Mutating a Helical Minibinder Against a Bacterial SH3 Domain-Containing Protein

The surface covered by the binder was a stretch of beta strands bearing aromatic and aliphatic side chains, bordered by polar loops and a short helix. It belonged to an SH3 domain-containing protein from Enterobacterales, and the 74-residue binder lay against it with its second and third helices.

Target sequence: MRIFVVLTTFLLVSFNCFSQTQCEEKDNLAQQKGVRFDSYNNGFSVTGHGRLYFYSAPDVACKNKDTFIVPGDVVNAYLDFNGYYSVMYFRGDGSQVEGWVKSSRLKENGTGNGPKQ

Starting binder sequence: VNEKDFSDEKYKAMYKLAEKVVKQGDSAAQEITKIFLRLIQKAQKEGDKEAVEMLQDMLYIFVRLYKKLKRAAA

All structures and binding effects described here were predictions from computer models, not measurements. Each mutant was made from the best design so far, initially the starting binder, and compared with it.

1. With serine in place of Tyr60, the binder was predicted to fall far short of the best design so far. Tyr60, on the third helix, had hydrogen-bonded to target Gln31 and Ser86 and packed against Gln31, Tyr78, Leu79 and Met88. Serine kept a hydroxyl but lacked the ring that gave it reach, and the mutant could not be placed reliably on the target. The mutation was discarded.

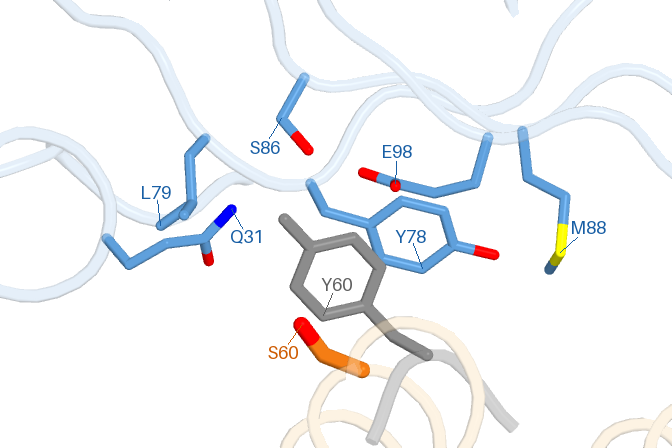
Serine in place of binder Tyr60 near target Gln31, Tyr78, Ser86 and Met88, with the old side chain gray, the new one orange and target residues blue. The close-ups each come from a single predicted structure, whose polar contacts are dashed; the text follows the consensus of the predictions, so the two can differ.

2. Benchmarked against the best design so far, the mutant with threonine in place of Ile40 ranked lower for predicted binding. Ile40, on the second helix, had only grazed target Gly112 and Asn113. Threonine packed against Asn113, as did binder Gln56, but Gln56 lost its hydrogen bond to target Tyr78, and binder Glu53 left target Ser39. The smaller, more polar residue may have unsettled its neighbors, so isoleucine stayed.

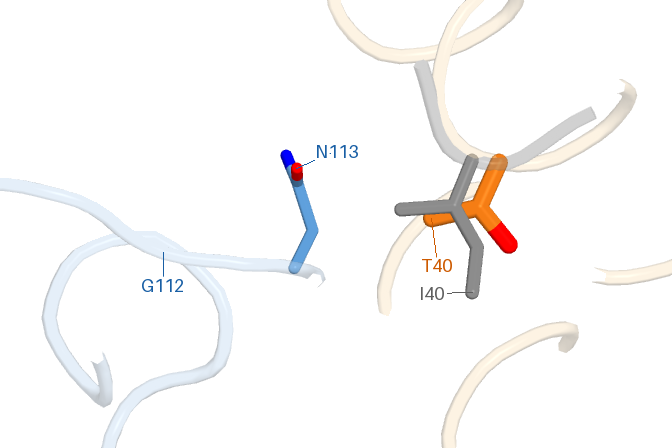
Threonine in place of binder Ile40, beside target Gly112 and Asn113.

3. For threonine in place of Tyr60, the predicted outcome was a large loss of affinity. As with serine, no dependable complex emerged. An extra methyl group apparently could not replace the ring's packing against target Tyr78, Leu79 and Met88, nor carry the hydroxyl out to Gln31 and Ser86. Tyrosine was retained.

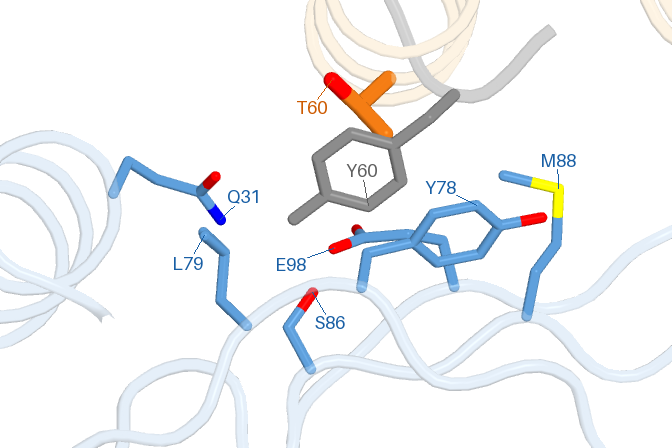
Threonine in place of binder Tyr60, with target Gln31, Tyr78, Leu79, Ser86 and Met88.

4. Carrying asparagine in place of Val52 and methionine in place of Tyr60, the binder was expected to bind far more weakly than the best design so far. Val52, on the third helix, had rested on target Tyr40, whereas asparagine merely brushed that loop. Methionine packed against target Tyr78, Met88 and Glu98 but could not reproduce the tyrosine's hydrogen bonds. Either mutation could have contributed, and both were dropped.

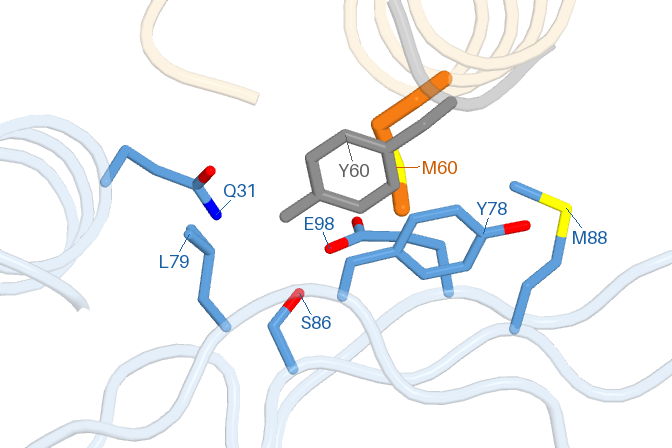
Methionine in place of binder Tyr60, with target Gln31, Tyr78, Ser86, Met88 and Glu98.

5. Set against the best design so far, the mutant with proline in place of Glu53 ranked lower for modelled binding. Glu53 had packed against target Ser39; proline met Asn113 instead. The binder shifted, and its Gln30 and Lys34 lost contacts with target residues 93 to 95. Proline lacks the backbone amide hydrogen that a helix needs, so it may have distorted the third helix. It was not kept.

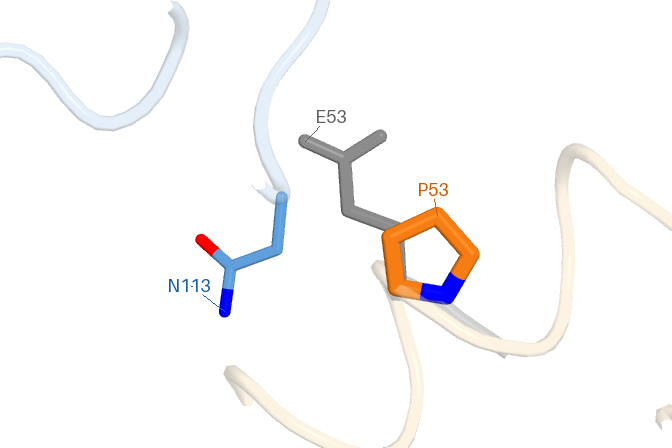
Proline in place of binder Glu53 near target Asn113, with the old binder laid onto the new pose.

6. Lysine in place of Gln44 was combined with alanine in place of Tyr60, and the prediction was a large drop in affinity. Gln44, on the second helix, had packed against target Tyr40 and Asn113, while the lysine only skimmed Tyr40 and Asn42. Alanine reached just Tyr78, and binder Leu59 lost target Met88. Earlier mutants made the missing tyrosine the likelier cause, although this pair could not separate the effects. Neither mutation was carried forward.

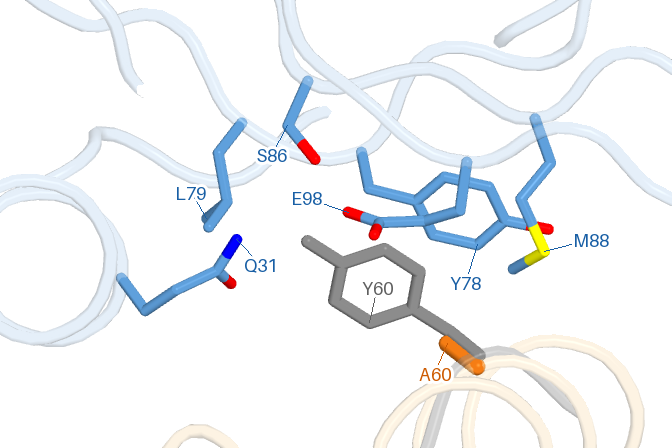
Alanine in place of binder Tyr60, with target Gln31, Tyr78, Leu79, Ser86 and Met88.

7. With tyrosine in place of Arg64, the binder was predicted to trail the best design so far by a wide margin. Arg64, a helical turn beyond Tyr60, had formed salt bridges with target Asp27 and Glu98. Tyrosine kept the packing against Gln31 and hydrogen-bonded to Asn28, but a neutral ring presumably could not replace a positive charge between these acids. Binder Lys67 also lost its hydrogen bond to the Glu98 backbone. Arginine stayed.

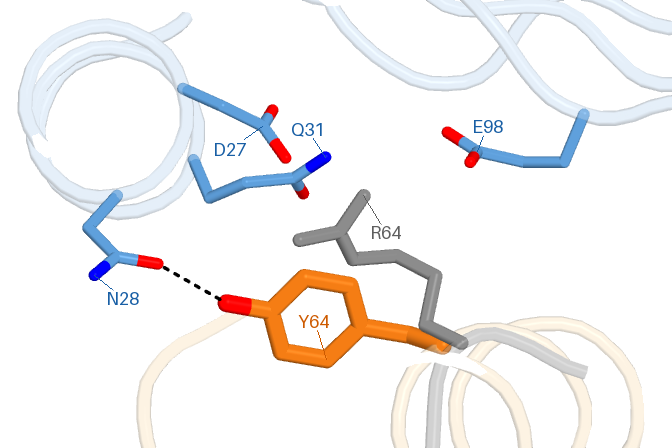
Tyrosine in place of binder Arg64, among target Asp27, Asn28, Gln31 and Glu98.

8. Compared with the best design so far, the mutant with arginine in place of Lys34 and lysine in place of Val63 ranked far lower for predicted binding. Lys34, on the second helix, had touched target Asp93 and Gly94, but arginine found no lasting partner. Lysine at 63 kept valine's contacts with target Gln96 and Glu98 and lost Met88. The binder shifted, and its Thr33 left target Phe90. A charge beside the nonpolar patch may have been costly, but neither mutation was tested alone, and both were discarded.

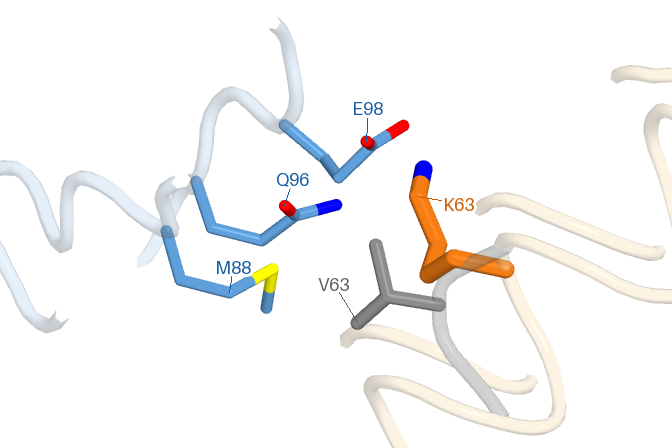
Lysine in place of binder Val63, beside target Met88, Gln96 and Glu98.

9. For leucine in place of Glu53, the computed outcome was a large loss of affinity. Leucine kept the contact with target Ser39 and added Tyr40, yet binder Gln56 lost its hydrogen bonds to the Ser39 backbone and Asn42. The added nonpolar packing may have come at the expense of the polar fit next door. Glutamate was retained.

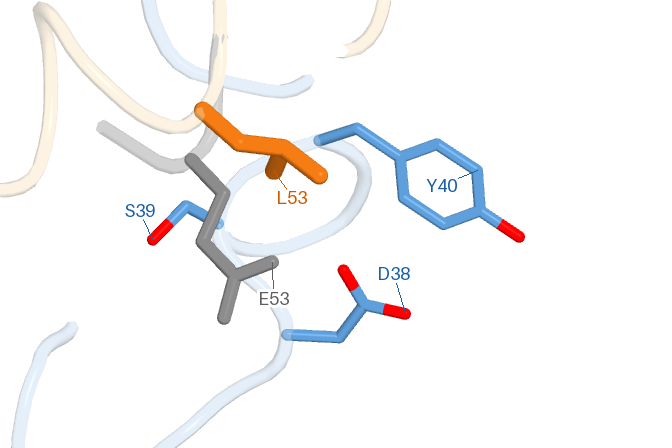
Leucine in place of binder Glu53, beside target Asp38, Ser39 and Tyr40.

10. With valine in place of Leu37, the binder was expected to track the best design so far closely. On the second helix, the shorter side chain still packed against target Phe90 but no longer reached Gln117. Elsewhere, binder Thr33 gained target Gln96, while binder Lys34 lost target Asp93. Covering Phe90 seemed to be enough at this position, but with no advantage the mutation was set aside.

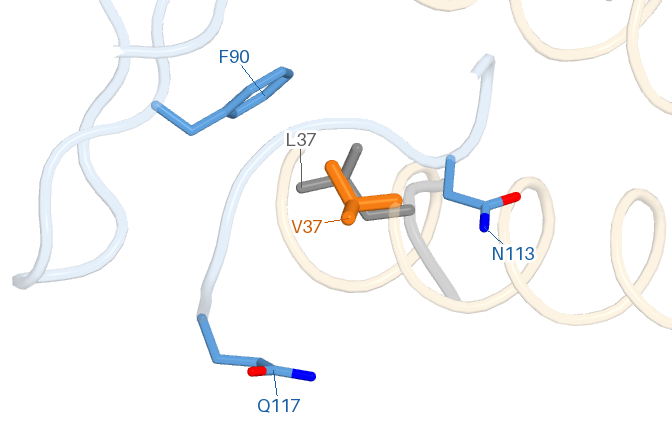
Valine in place of binder Leu37, with target Phe90, Asn113 and Gln117.

11. Benchmarked against the best design so far, the mutant with histidine in place of Ile40 ranked far lower for predicted binding. Like threonine, histidine made firmer contact with target Asn113. Binder Glu53 again left target Ser39, and Gln56 lost its hydrogen bond to the Ser39 backbone. Both polar replacements thus disturbed Gln56, suggesting that isoleucine supported the interface while hardly touching the target. Isoleucine stayed.

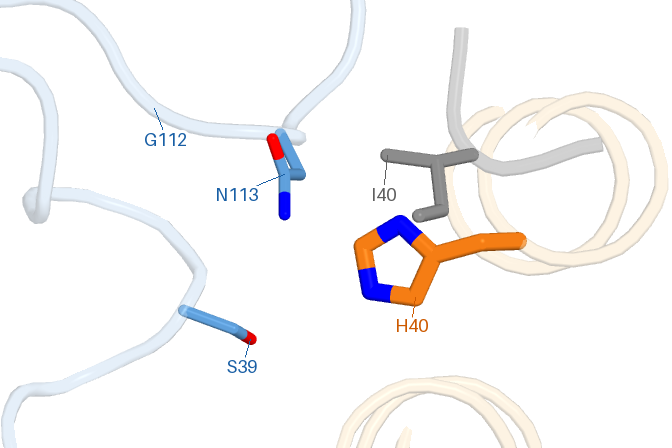
Histidine in place of binder Ile40, near target Ser39, Gly112 and Asn113.

12. Asparagine in place of Gln56, together with proline in place of Tyr60, gave a predicted loss of affinity. Gln56, on the third helix, had hydrogen-bonded to target Asn42, Tyr78 and the backbones of Ser39 and Gly112. Asparagine only packed against Ser39 and Tyr78, proline touched Tyr78 alone, and the binder shifted. The contacts did not explain why the loss was milder than in the other Tyr60 mutants. Both mutations were dropped.

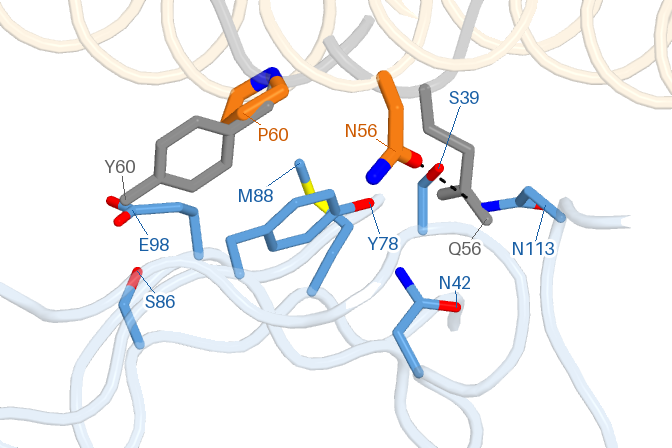
Asparagine in place of binder Gln56 and proline in place of Tyr60, with target Ser39, Asn42, Tyr78, Ser86 and Met88.

13. Carrying leucine in place of Lys34 and asparagine in place of Gln56, the binder was predicted to roughly match the best design so far. Leucine kept the packing against target Asp93 and Gly94 without the hydrogen bond to the Asp93 backbone. With Tyr60 present, asparagine bonded to target Tyr78 and the Ser39 backbone, though not to Asn42 or Gly112, and binder Asp57 gained a bond to Ser39. A shorter amide appeared tolerable, pointing to proline as the likelier liability in the previous mutant. Neither mutation was adopted.

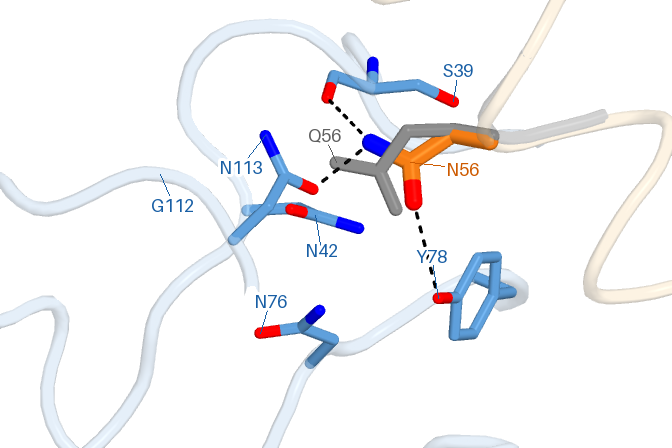
Asparagine in place of binder Gln56, with target Ser39, Asn42, Tyr78 and Gly112.

14. Set against the best design so far, the mutant with leucine in place of Val1 ranked about equally for modelled binding. Neither side chain, at the binder's amino terminus, made persistent contact with the target, so little effect was to be expected from the exchange. Valine stayed.

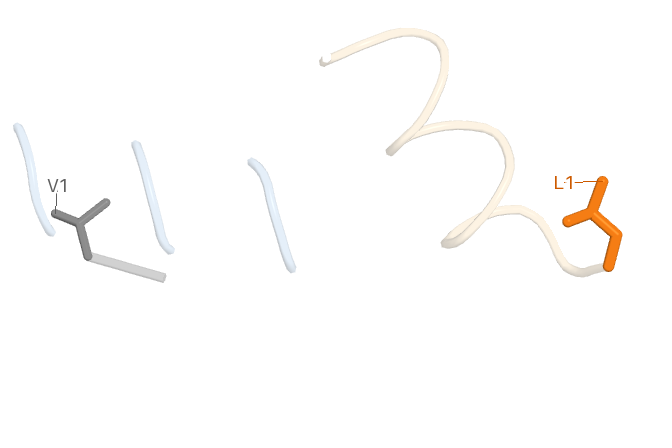
Leucine in place of binder Val1, with the old binder laid onto the new pose and no target residue close enough to be drawn.

15. For glutamate in place of Arg64 with tyrosine in place of Lys67, the predicted outcome was a large loss of affinity. Both original residues had formed salt bridges from the third helix to target Glu98, and Arg64 also to Asp27. The mutant yielded no trustworthy complex. Removing these positive charges and adding a negative one probably made this end of the helix repel the acidic patch. The pair was discarded.

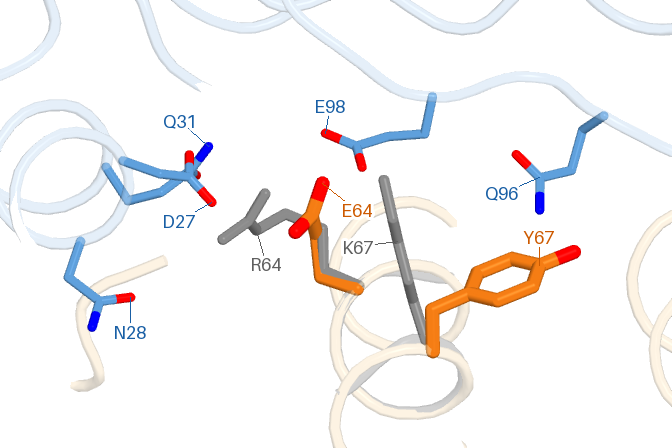
Glutamate in place of binder Arg64 and tyrosine in place of Lys67, laid onto the earlier design's pose beside target Asp27, Gln31 and Glu98.

16. With lysine in place of Gln44 and arginine in place of Lys49, the binder was predicted to outbind the best design so far. Lys44 kept the packing against target Tyr40 and Asn113 and added a backbone hydrogen bond with Tyr40. Arg49, on the third helix, still lay against Tyr40 and formed a new salt bridge with target Asp38, which its long, broad guanidinium end may have reached more readily. Binder Lys34 lost its hydrogen bond to target Asp93. Neither mutation could be credited alone, and both were carried forward in the new best design so far.

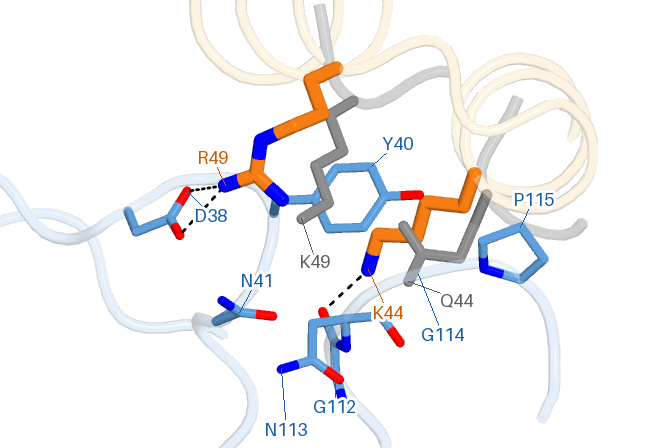
Lysine in place of binder Gln44 and arginine in place of Lys49, with target Asp38, Tyr40 and Asn113.

17. Benchmarked against the best design so far, now bearing Lys44 and Arg49, the mutant with tyrosine in place of Asp5 ranked higher for predicted binding. Asp5, in the amino-terminal loop, had only grazed target Gln32, and tyrosine made no lasting contact with the target. The contacts therefore did not account for the gain. The mutation was kept.

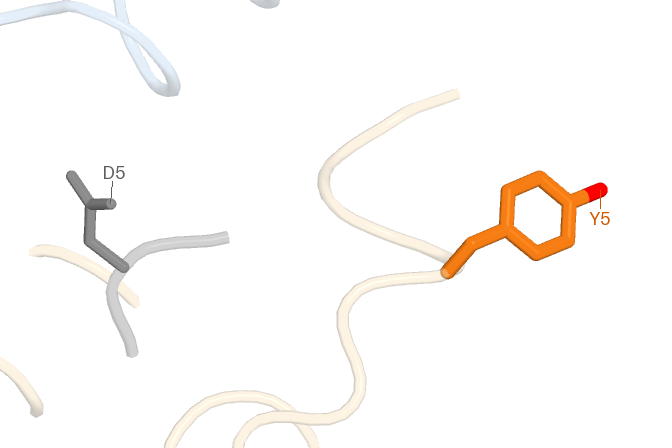
Tyrosine in place of binder Asp5, with the old binder laid onto the new pose and no target residue close enough to be drawn.

The best design overall carried Tyr5, Lys44 and Arg49. It ranked above the starting binder for predicted binding, and its interface was modelled with confidence.

Final binder sequence: VNEKYFSDEKYKAMYKLAEKVVKQGDSAAQEITKIFLRLIQKAKKEGDREAVEMLQDMLYIFVRLYKKLKRAAA

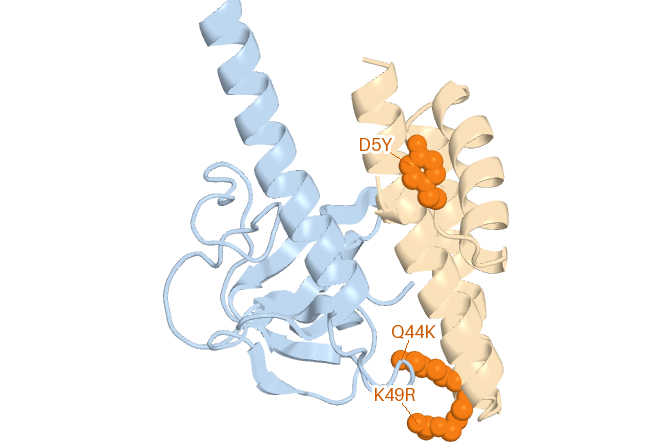
The whole final complex, with the target pale blue, the binder pale orange and the side chains that differ from the start as orange spheres.

At the center of this site, the predictions favored tyrosine at binder position 60, its ring against target Tyr78, Leu79 and Met88 and its hydroxyl within reach of Gln31 and Ser86. Every mutant lacking it fared worse. Around it, Thr33, Leu37, Leu59 and Val63 covered the nonpolar patch of target Met88 and Phe90, with valine also acceptable at 37.

Toward the edges, the predictions favored positive charges at binder positions 64 and 67, facing target Asp27 and Glu98, and the pairing of Lys44 with Arg49 at target Asp38 and Tyr40. An amide at 56, bonded to target Tyr78 and the Ser39 backbone, also suited the site, as did isoleucine at 40 and glutamate at 53. Tyr5 was favored for no evident reason. The predictions argued against removing the ring at 60 or the charge at 64, polar residues at 40, leucine at 53 and proline within the third helix, and, less certainly, against asparagine at 52 and lysine at 63.